# Substitutions in a minibinder against tail protein X

A tryptophan, with an aspartate as its neighbor in the same helix, marked the site on bacterial tail protein X faced by this 80-residue helical minibinder. All structures and binding outcomes here were computed, and none was measured.

Target sequence: MLSYTTIQGDTWDIIARKLWDRETMCSDLMNVNPDHAETIIFSSGIVLNVPEIETAVTVTTAPWRAKS

Starting binder: SMEERFRDVLEIGRIYIEPIGRLRGVPEREVQEGLDALEASDSLEEIAERVRRVLARTRDKALARVLEYIILRAEEALAQ

This is the structural model for those sequences.
């Protein structure tokens, strides 16, 4: 699992833009950090979990994915 | 473009509001009022206006902070 340490004034969408160049991926970031769910504007030094998300266009290889 | 900015603010607003009932225990009715205001909006100006009206009657502090942020984003997008 990767991590990100906030700076003063970061928000979920600002961080998503920094990580993935896409503000709307902030939902993926929020989902792995439920302990910070009530935070909107971060102070500096908060360590967040960062999900590994493929931003490359690996188009669907199998949308039903679970081989179990 | 103004249309792109509008759609981005709309989507960001949904992302902040939608899970708050589950994550923070905000009453479903208040969550839906915020979502309805976003979905009824056709411009950045309208987002700010409608969301400000919801904010004025919002009792939940966590939701209020989210609504304030959405208004800020809409106003920043207008200033571009």

In the starting model, Tyr16 on binder helix 1 lay against target Trp12 and hydrogen-bonded to its backbone and to Asp13. On the same helix, Glu11, Ile12 and Ile15 gathered around target Thr24, while Leu23 and Arg24 reached the target's loop residues Ala37 and Glu38. From binder helix 4, Tyr69 met target Thr11, Asp13 and Ile40, and Arg73 formed salt bridges with target Asp13 and Glu23. Each mutant was made from the current lead, initially this design, and compared with it.

## Y16V

With Y16V, the binder was expected to bind far less tightly. The mutant could not be placed reliably on the target. Valine has neither the ring that lay against target Trp12 nor a hydroxyl for hydrogen bonding, so the substitution probably removed an anchor. Tyr16 stayed.

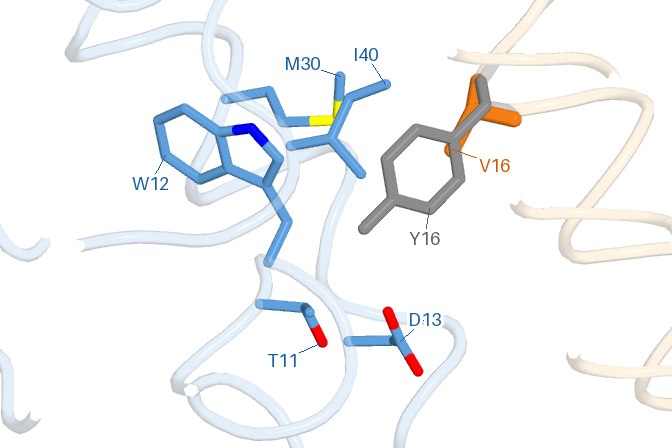
Y16V laid onto the earlier pose near Trp12, Asp13 and Met30, with the old side chain gray, the new one orange and target residues blue. Only one of the repeated predictions is pictured each time, with dashes for its possible hydrogen bonds; a bond that most other predictions lack is treated as absent in the text.

## I15T

When I15T was introduced, the predicted verdict was a large improvement. Threonine touched target Thr24, Cys26 and Ser27, just as isoleucine had. Nearby, however, binder Tyr16 gained target Cys26 and Met30, Pro19 reached target Ser27, and Asp8 no longer sat near the like charge of target Glu23. The smaller side chain may have let helix 1 settle better, outweighing some contacts lost by binder Tyr69. This mutant became the current lead.

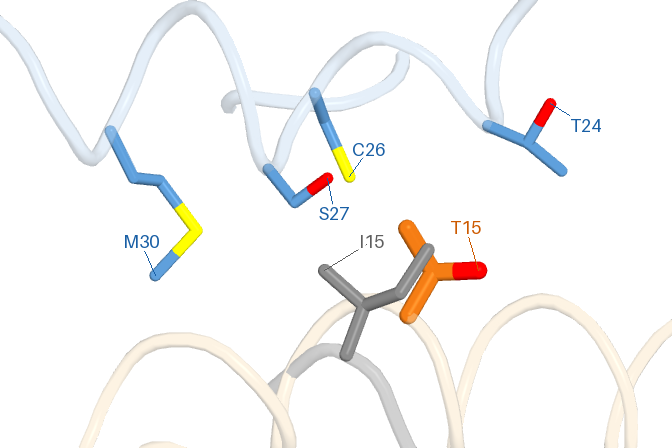
I15T beside target Thr24, Cys26, Ser27 and Met30.

## V31I

V31I was computed to be favorable for binding. Neither valine nor isoleucine at this helix 2 position kept contact with the target, so the contacts did not explain the gain. Better packing within the binder was one possibility. The substitution was carried forward with I15T.

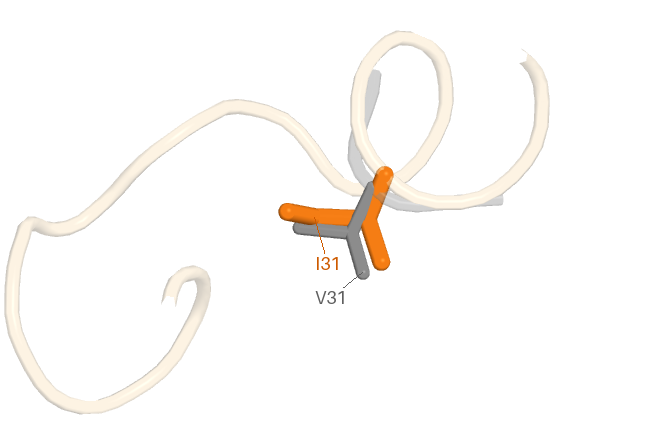
V31I, with no target residue close enough to draw.

## Y69I

Y69I was worth a look because it was predicted to impair binding severely. The helix 4 tyrosine had rested on target Thr11 and Ile40 and hydrogen-bonded to Asp13, whereas isoleucine only grazed Thr11, Ile40 and Ile41. The binder shifted, forming some new contacts but drawing its Tyr16 off target Cys26 and Met30. Tyrosine's reach and hydroxyl apparently helped hold the pose, and it was retained.

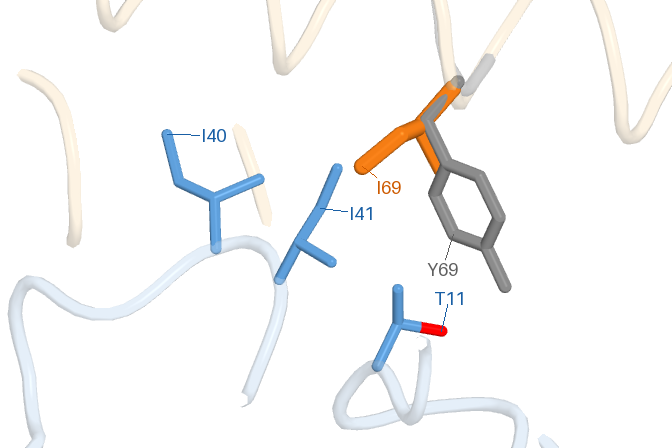
Y69I near target Thr11, Ile40 and Ile41, with the old binder laid onto the new pose.

## T15I

Engineered into the current lead, T15I loosened predicted binding. The restored isoleucine touched target Glu23 in place of Ser27, keeping Thr24 and Cys26. Binder Ile20 gained target Met30, but binder Glu11, Ile12 and Tyr16 lost target Thr24, Glu23 and Cys26, respectively. The reversal supported the idea that a smaller, more polar residue suited this part of helix 1, and Thr15 stayed.

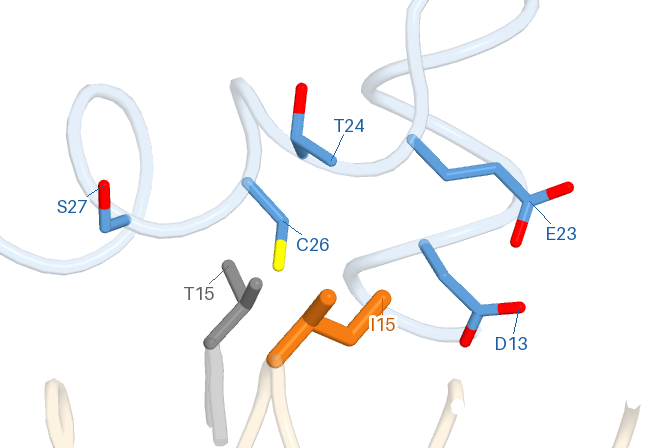
T15I beside target Glu23, Thr24, Cys26 and Ser27.

## R73K

With R73K, the binder was expected to bind much less tightly. Lysine kept the salt bridge from helix 4 to target Asp13. Elsewhere, binder Ile12 lost touch with that aspartate and Tyr69 gained a hydrogen bond to target Thr11. These small changes hardly explained so large a penalty, although arginine's broad guanidinium group may have engaged the carboxylate better than lysine's amine. Arg73 was kept.

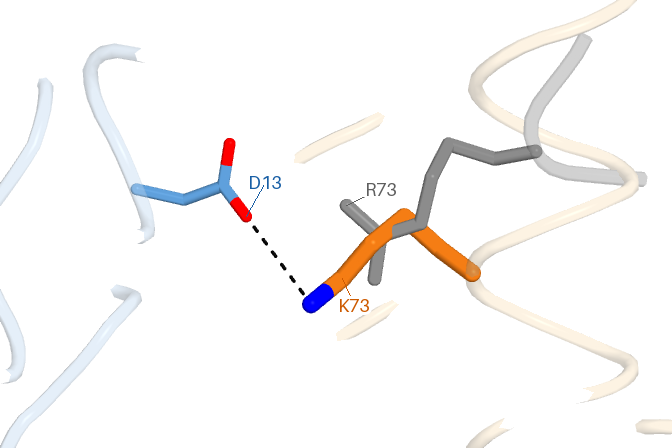
R73K beside target Asp13.

## L23Q

Once L23Q was introduced, the computed verdict was a large impairment. In the current lead, this helix 1 leucine lay against target Met30, Asn31 and Pro34; with glutamine, no dependable binding pose emerged. A polar amide was probably a poor match for the nonpolar methionine and proline, and the substitution was dropped.

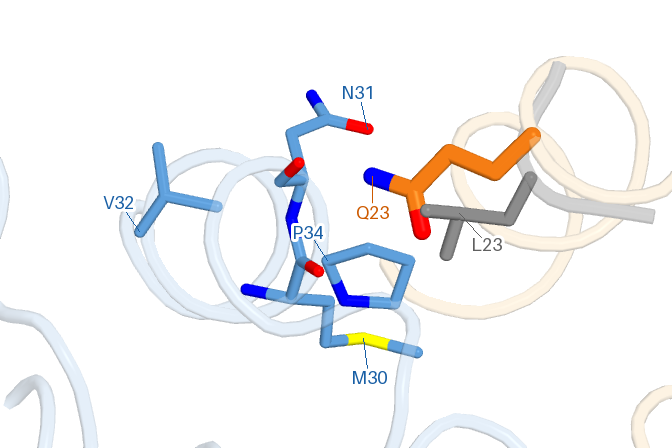
L23Q laid onto the earlier pose near target Met30, Asn31 and Pro34.

## A62L

A62L was modelled as strongly unfavorable. Alanine on helix 4 had fitted against target Ala37 and Glu38, while leucine kept only Glu38. Binder Tyr69 gained contacts, but Thr15, Tyr16 and Pro19 lost target Thr24, Cys26 and Ser27, respectively. Extra bulk against the target loop may have levered helix 1 away. Ala62 remained.

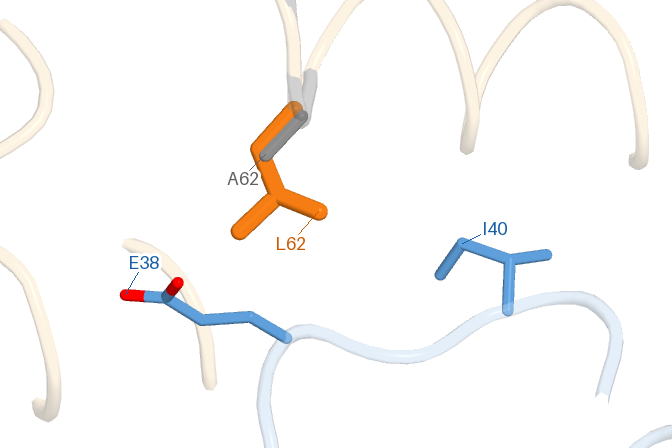
A62L near target Glu38 and Ile40, with the old binder laid onto the new pose.

## P19A

P19A merited a look because it improved predicted binding. Alanine met target Ser27 and Met30, as proline had. Binder Tyr69 gained a hydrogen bond to target Thr11 and packing against Asp13, while binder Thr15, Leu23 and Arg65 gave up contacts with target Cys26, Asn31 and the Glu38 backbone. Proline cannot donate a backbone hydrogen bond, so alanine plausibly made helix 1 more regular while still fitting the space. It joined I15T/V31I in the current lead.

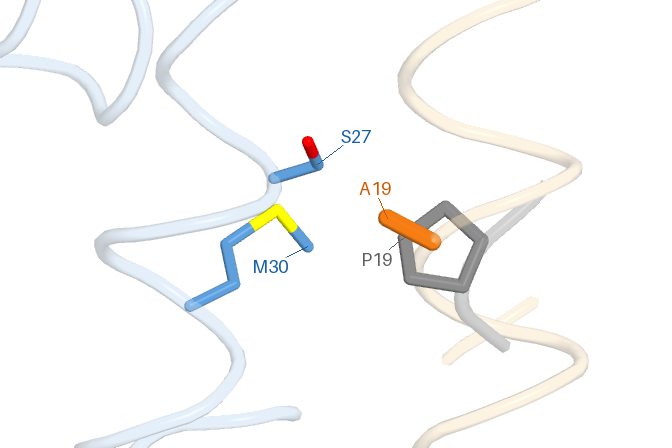
P19A near target Ser27 and Met30, with the old binder laid onto the new pose.

## R65W

Built into the current lead, R65W greatly weakened modelled binding. The helix 4 arginine had lain against target Ile40, but tryptophan merely brushed Glu38 and Ile40, and binder Ala62 came off target Ala37 and Glu38. The rigid ring probably could not follow the loop as a flexible chain could. Arg65 stayed.

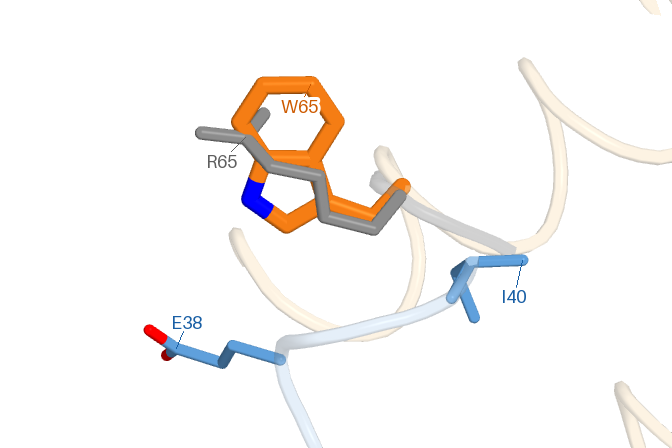
R65W beside target Glu38 and Ile40.

## V54A

With V54A, the binder was expected to bind about as tightly as before. Neither residue at this helix 3 position had a lasting contact with the target. Binder Ile20 picked up target Met30 without evident benefit, and the current lead was unchanged.

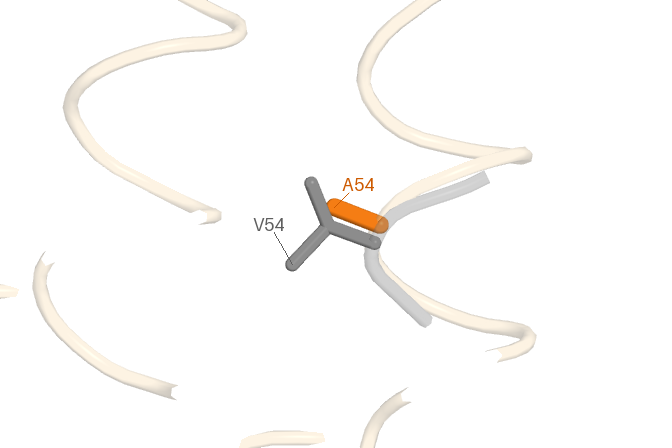
V54A, with no target residue near enough to show.

## A48V

When A48V was introduced, the predicted verdict was essentially no change. This helix 3 position stayed out of the interface with either residue, and the binder seemed to accommodate the added bulk. The substitution was not adopted.

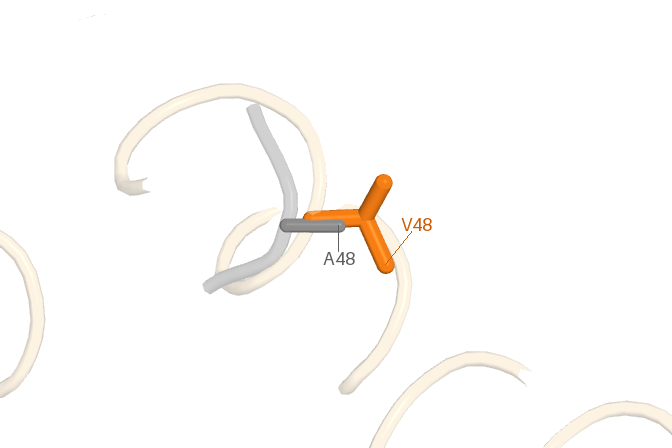
A48V, with no target residue within drawing distance.

## E3R

E3R had no appreciable effect on computed binding. Although the site carried acidic residues, neither glutamate nor arginine at the start of helix 1 engaged the target steadily, so the new positive charge presumably lacked a partner. Glu3 was retained.

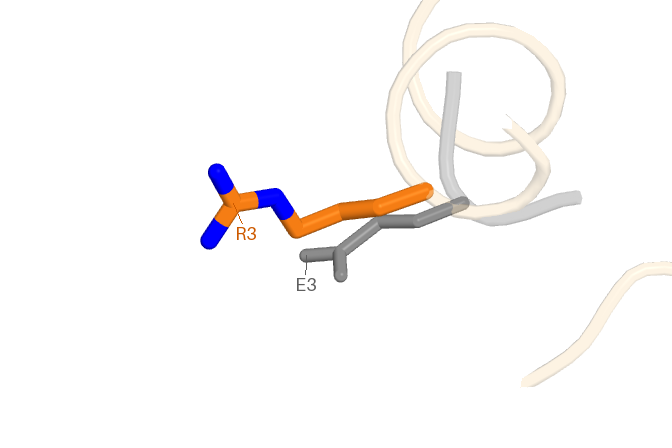
E3R, with no target residue close enough to appear.

## G25P

G25P was worth a look because it left predicted binding about where it was. Neither residue in the loop after helix 1 held a target contact, though binder Ile20 gained target Met30. The loop apparently tolerated a stiffer backbone, but the current lead kept glycine.

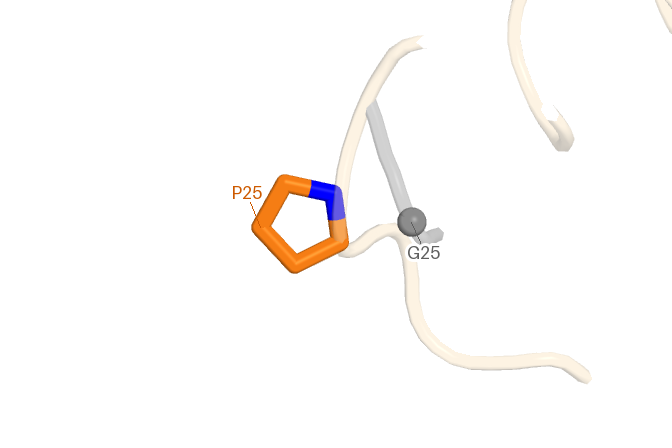
G25P, with no target residue near enough to draw.

## I20F

Engineered into the current lead, I20F sharply loosened predicted binding. Isoleucine on helix 1 had only skimmed target Met30 and Ala37, whereas phenylalanine pressed against both, as well as Glu38 and Ile40. In exchange, binder Glu11 and Thr15 lost target Thr24, and Ala19 lost target Met30. The ring seemed to win its own contacts by unseating the rest of the helix, and Ile20 stayed.

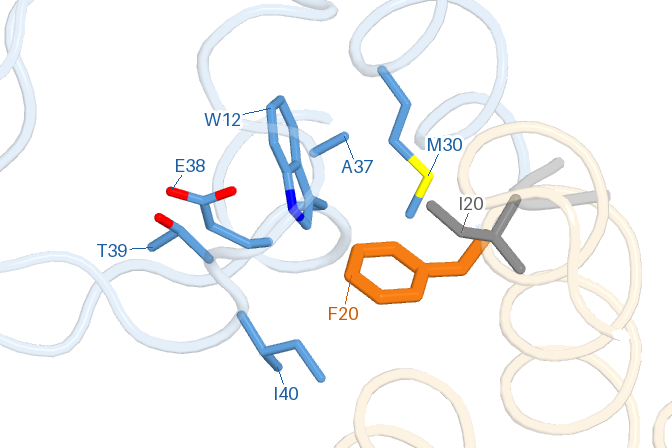
I20F among target Trp12, Met30, Ala37, Glu38 and Ile40.

## D42R

With D42R, the binder was expected to bind roughly as tightly. This binder loop position made no persistent target contact with either charge, which probably explained the indifference. The substitution was not carried forward.

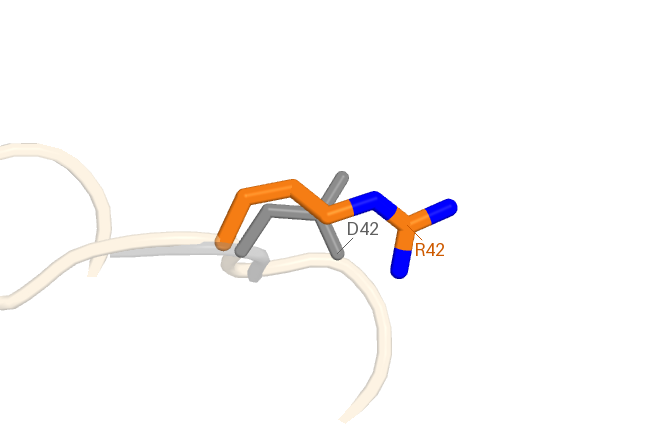
D42R, with no target residue close enough to show.

## R53E

When R53E was introduced, the computed verdict was little or no change. This charge reversal, on helix 3, also lay outside the interface both before and after. The current lead kept Arg53.

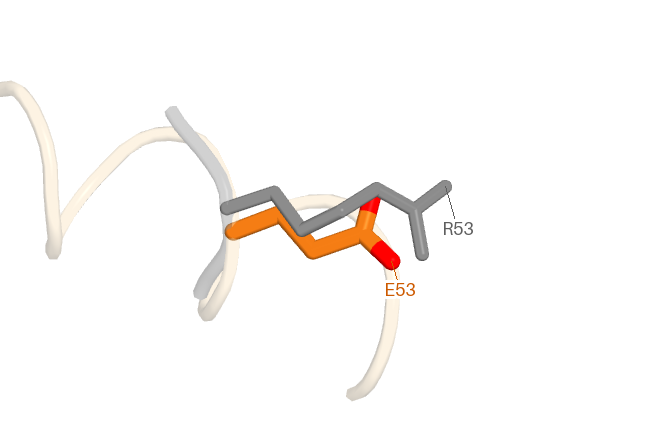
R53E, with no target residue within drawing range.

## L72M

L72M was predicted to be about neutral. Leucine on helix 4 had just grazed target Ile41, and the longer, more flexible methionine settled against it. Fuller contact with this loop residue apparently added little, so Leu72 remained.

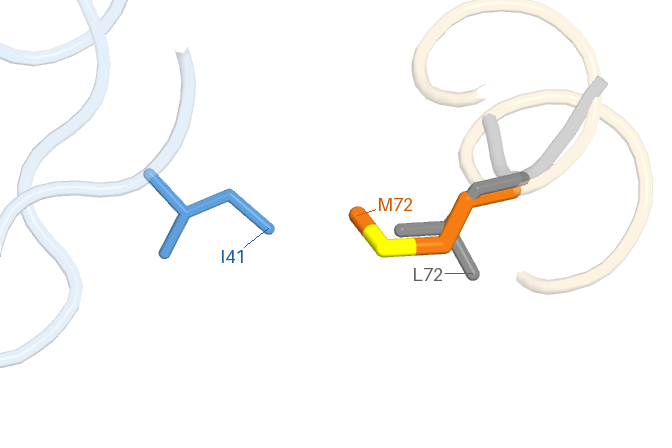
L72M beside target Ile41.

## R24Y

R24Y merited a look because it impaired predicted binding. Tyrosine replaced the salt bridge from helix 1 to target Glu38 with packing against Ala37 and Glu38. Binder Ala62 lost those same residues and Leu23 lost target Pro34, although Ile12 gained target Thr24. Both the missing charge pair and crowding at the loop could have contributed. Arg24 was kept.

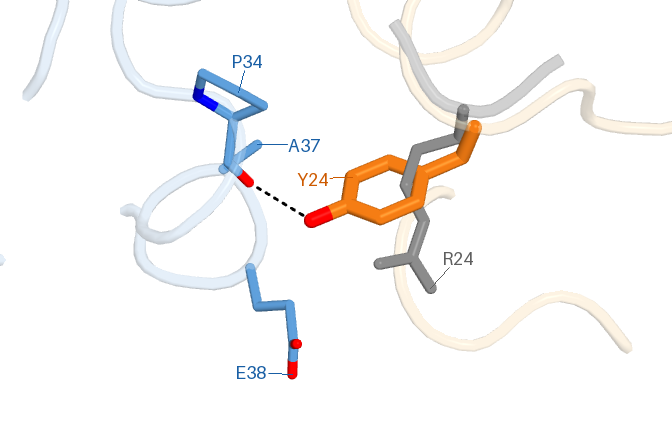
R24Y beside target Pro34, Ala37 and Glu38.

## The final design and what the target wanted

The best design carried I15T/P19A/V31I. It had a confidently modelled interface and was predicted to bind far better than the starting binder.

Final sequence: SMEERFRDVLEIGRTYIEAIGRLRGVPEREIQEGLDALEASDSLEEIAERVRRVLARTRDKALARVLEYIILRAEEALAQ

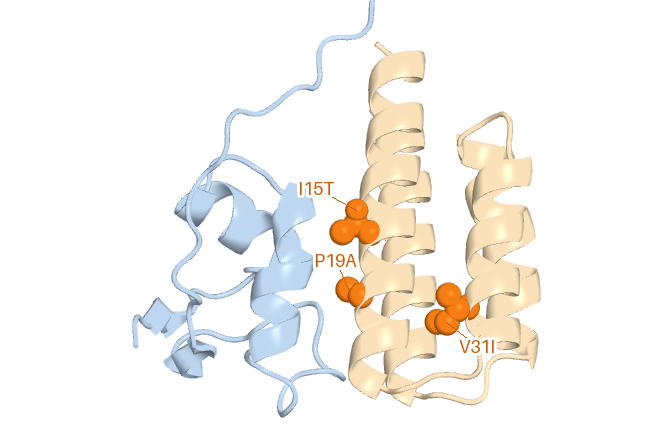
The final complex, with the target pale blue, the binder pale orange and the side chains changed by I15T/P19A/V31I as orange spheres.

The predictions favored a binder that surrounded target Asp13 with hydrogen-bonding aromatics and an arginine. Binder Tyr16 bonded to that aspartate and the Trp12 backbone while touching target Cys26, Met30 and Ile40. Binder Tyr69 bonded to target Thr11 and Asp13, and Arg73 supplied the salt bridge. The branched aliphatic replacements tried for the tyrosines fared poorly, as did lysine for the arginine despite its matching charge.

Along binder helix 1, the models preferred a small threonine at position 15 against target Thr24, a helix-friendly alanine at 19 against Ser27 and Met30, a nonpolar leucine at 23 near Pro34, and a positive arginine at 24 opposite Glu38. Bulk facing the target loop from Ala37 to Ile40 was best avoided, since binder Ile20, Ala62 and Arg65 each did far better than a larger replacement. Away from the interface, isoleucine was favored at binder position 31, while the other substitutions, including charge reversals in both directions, made little predicted difference.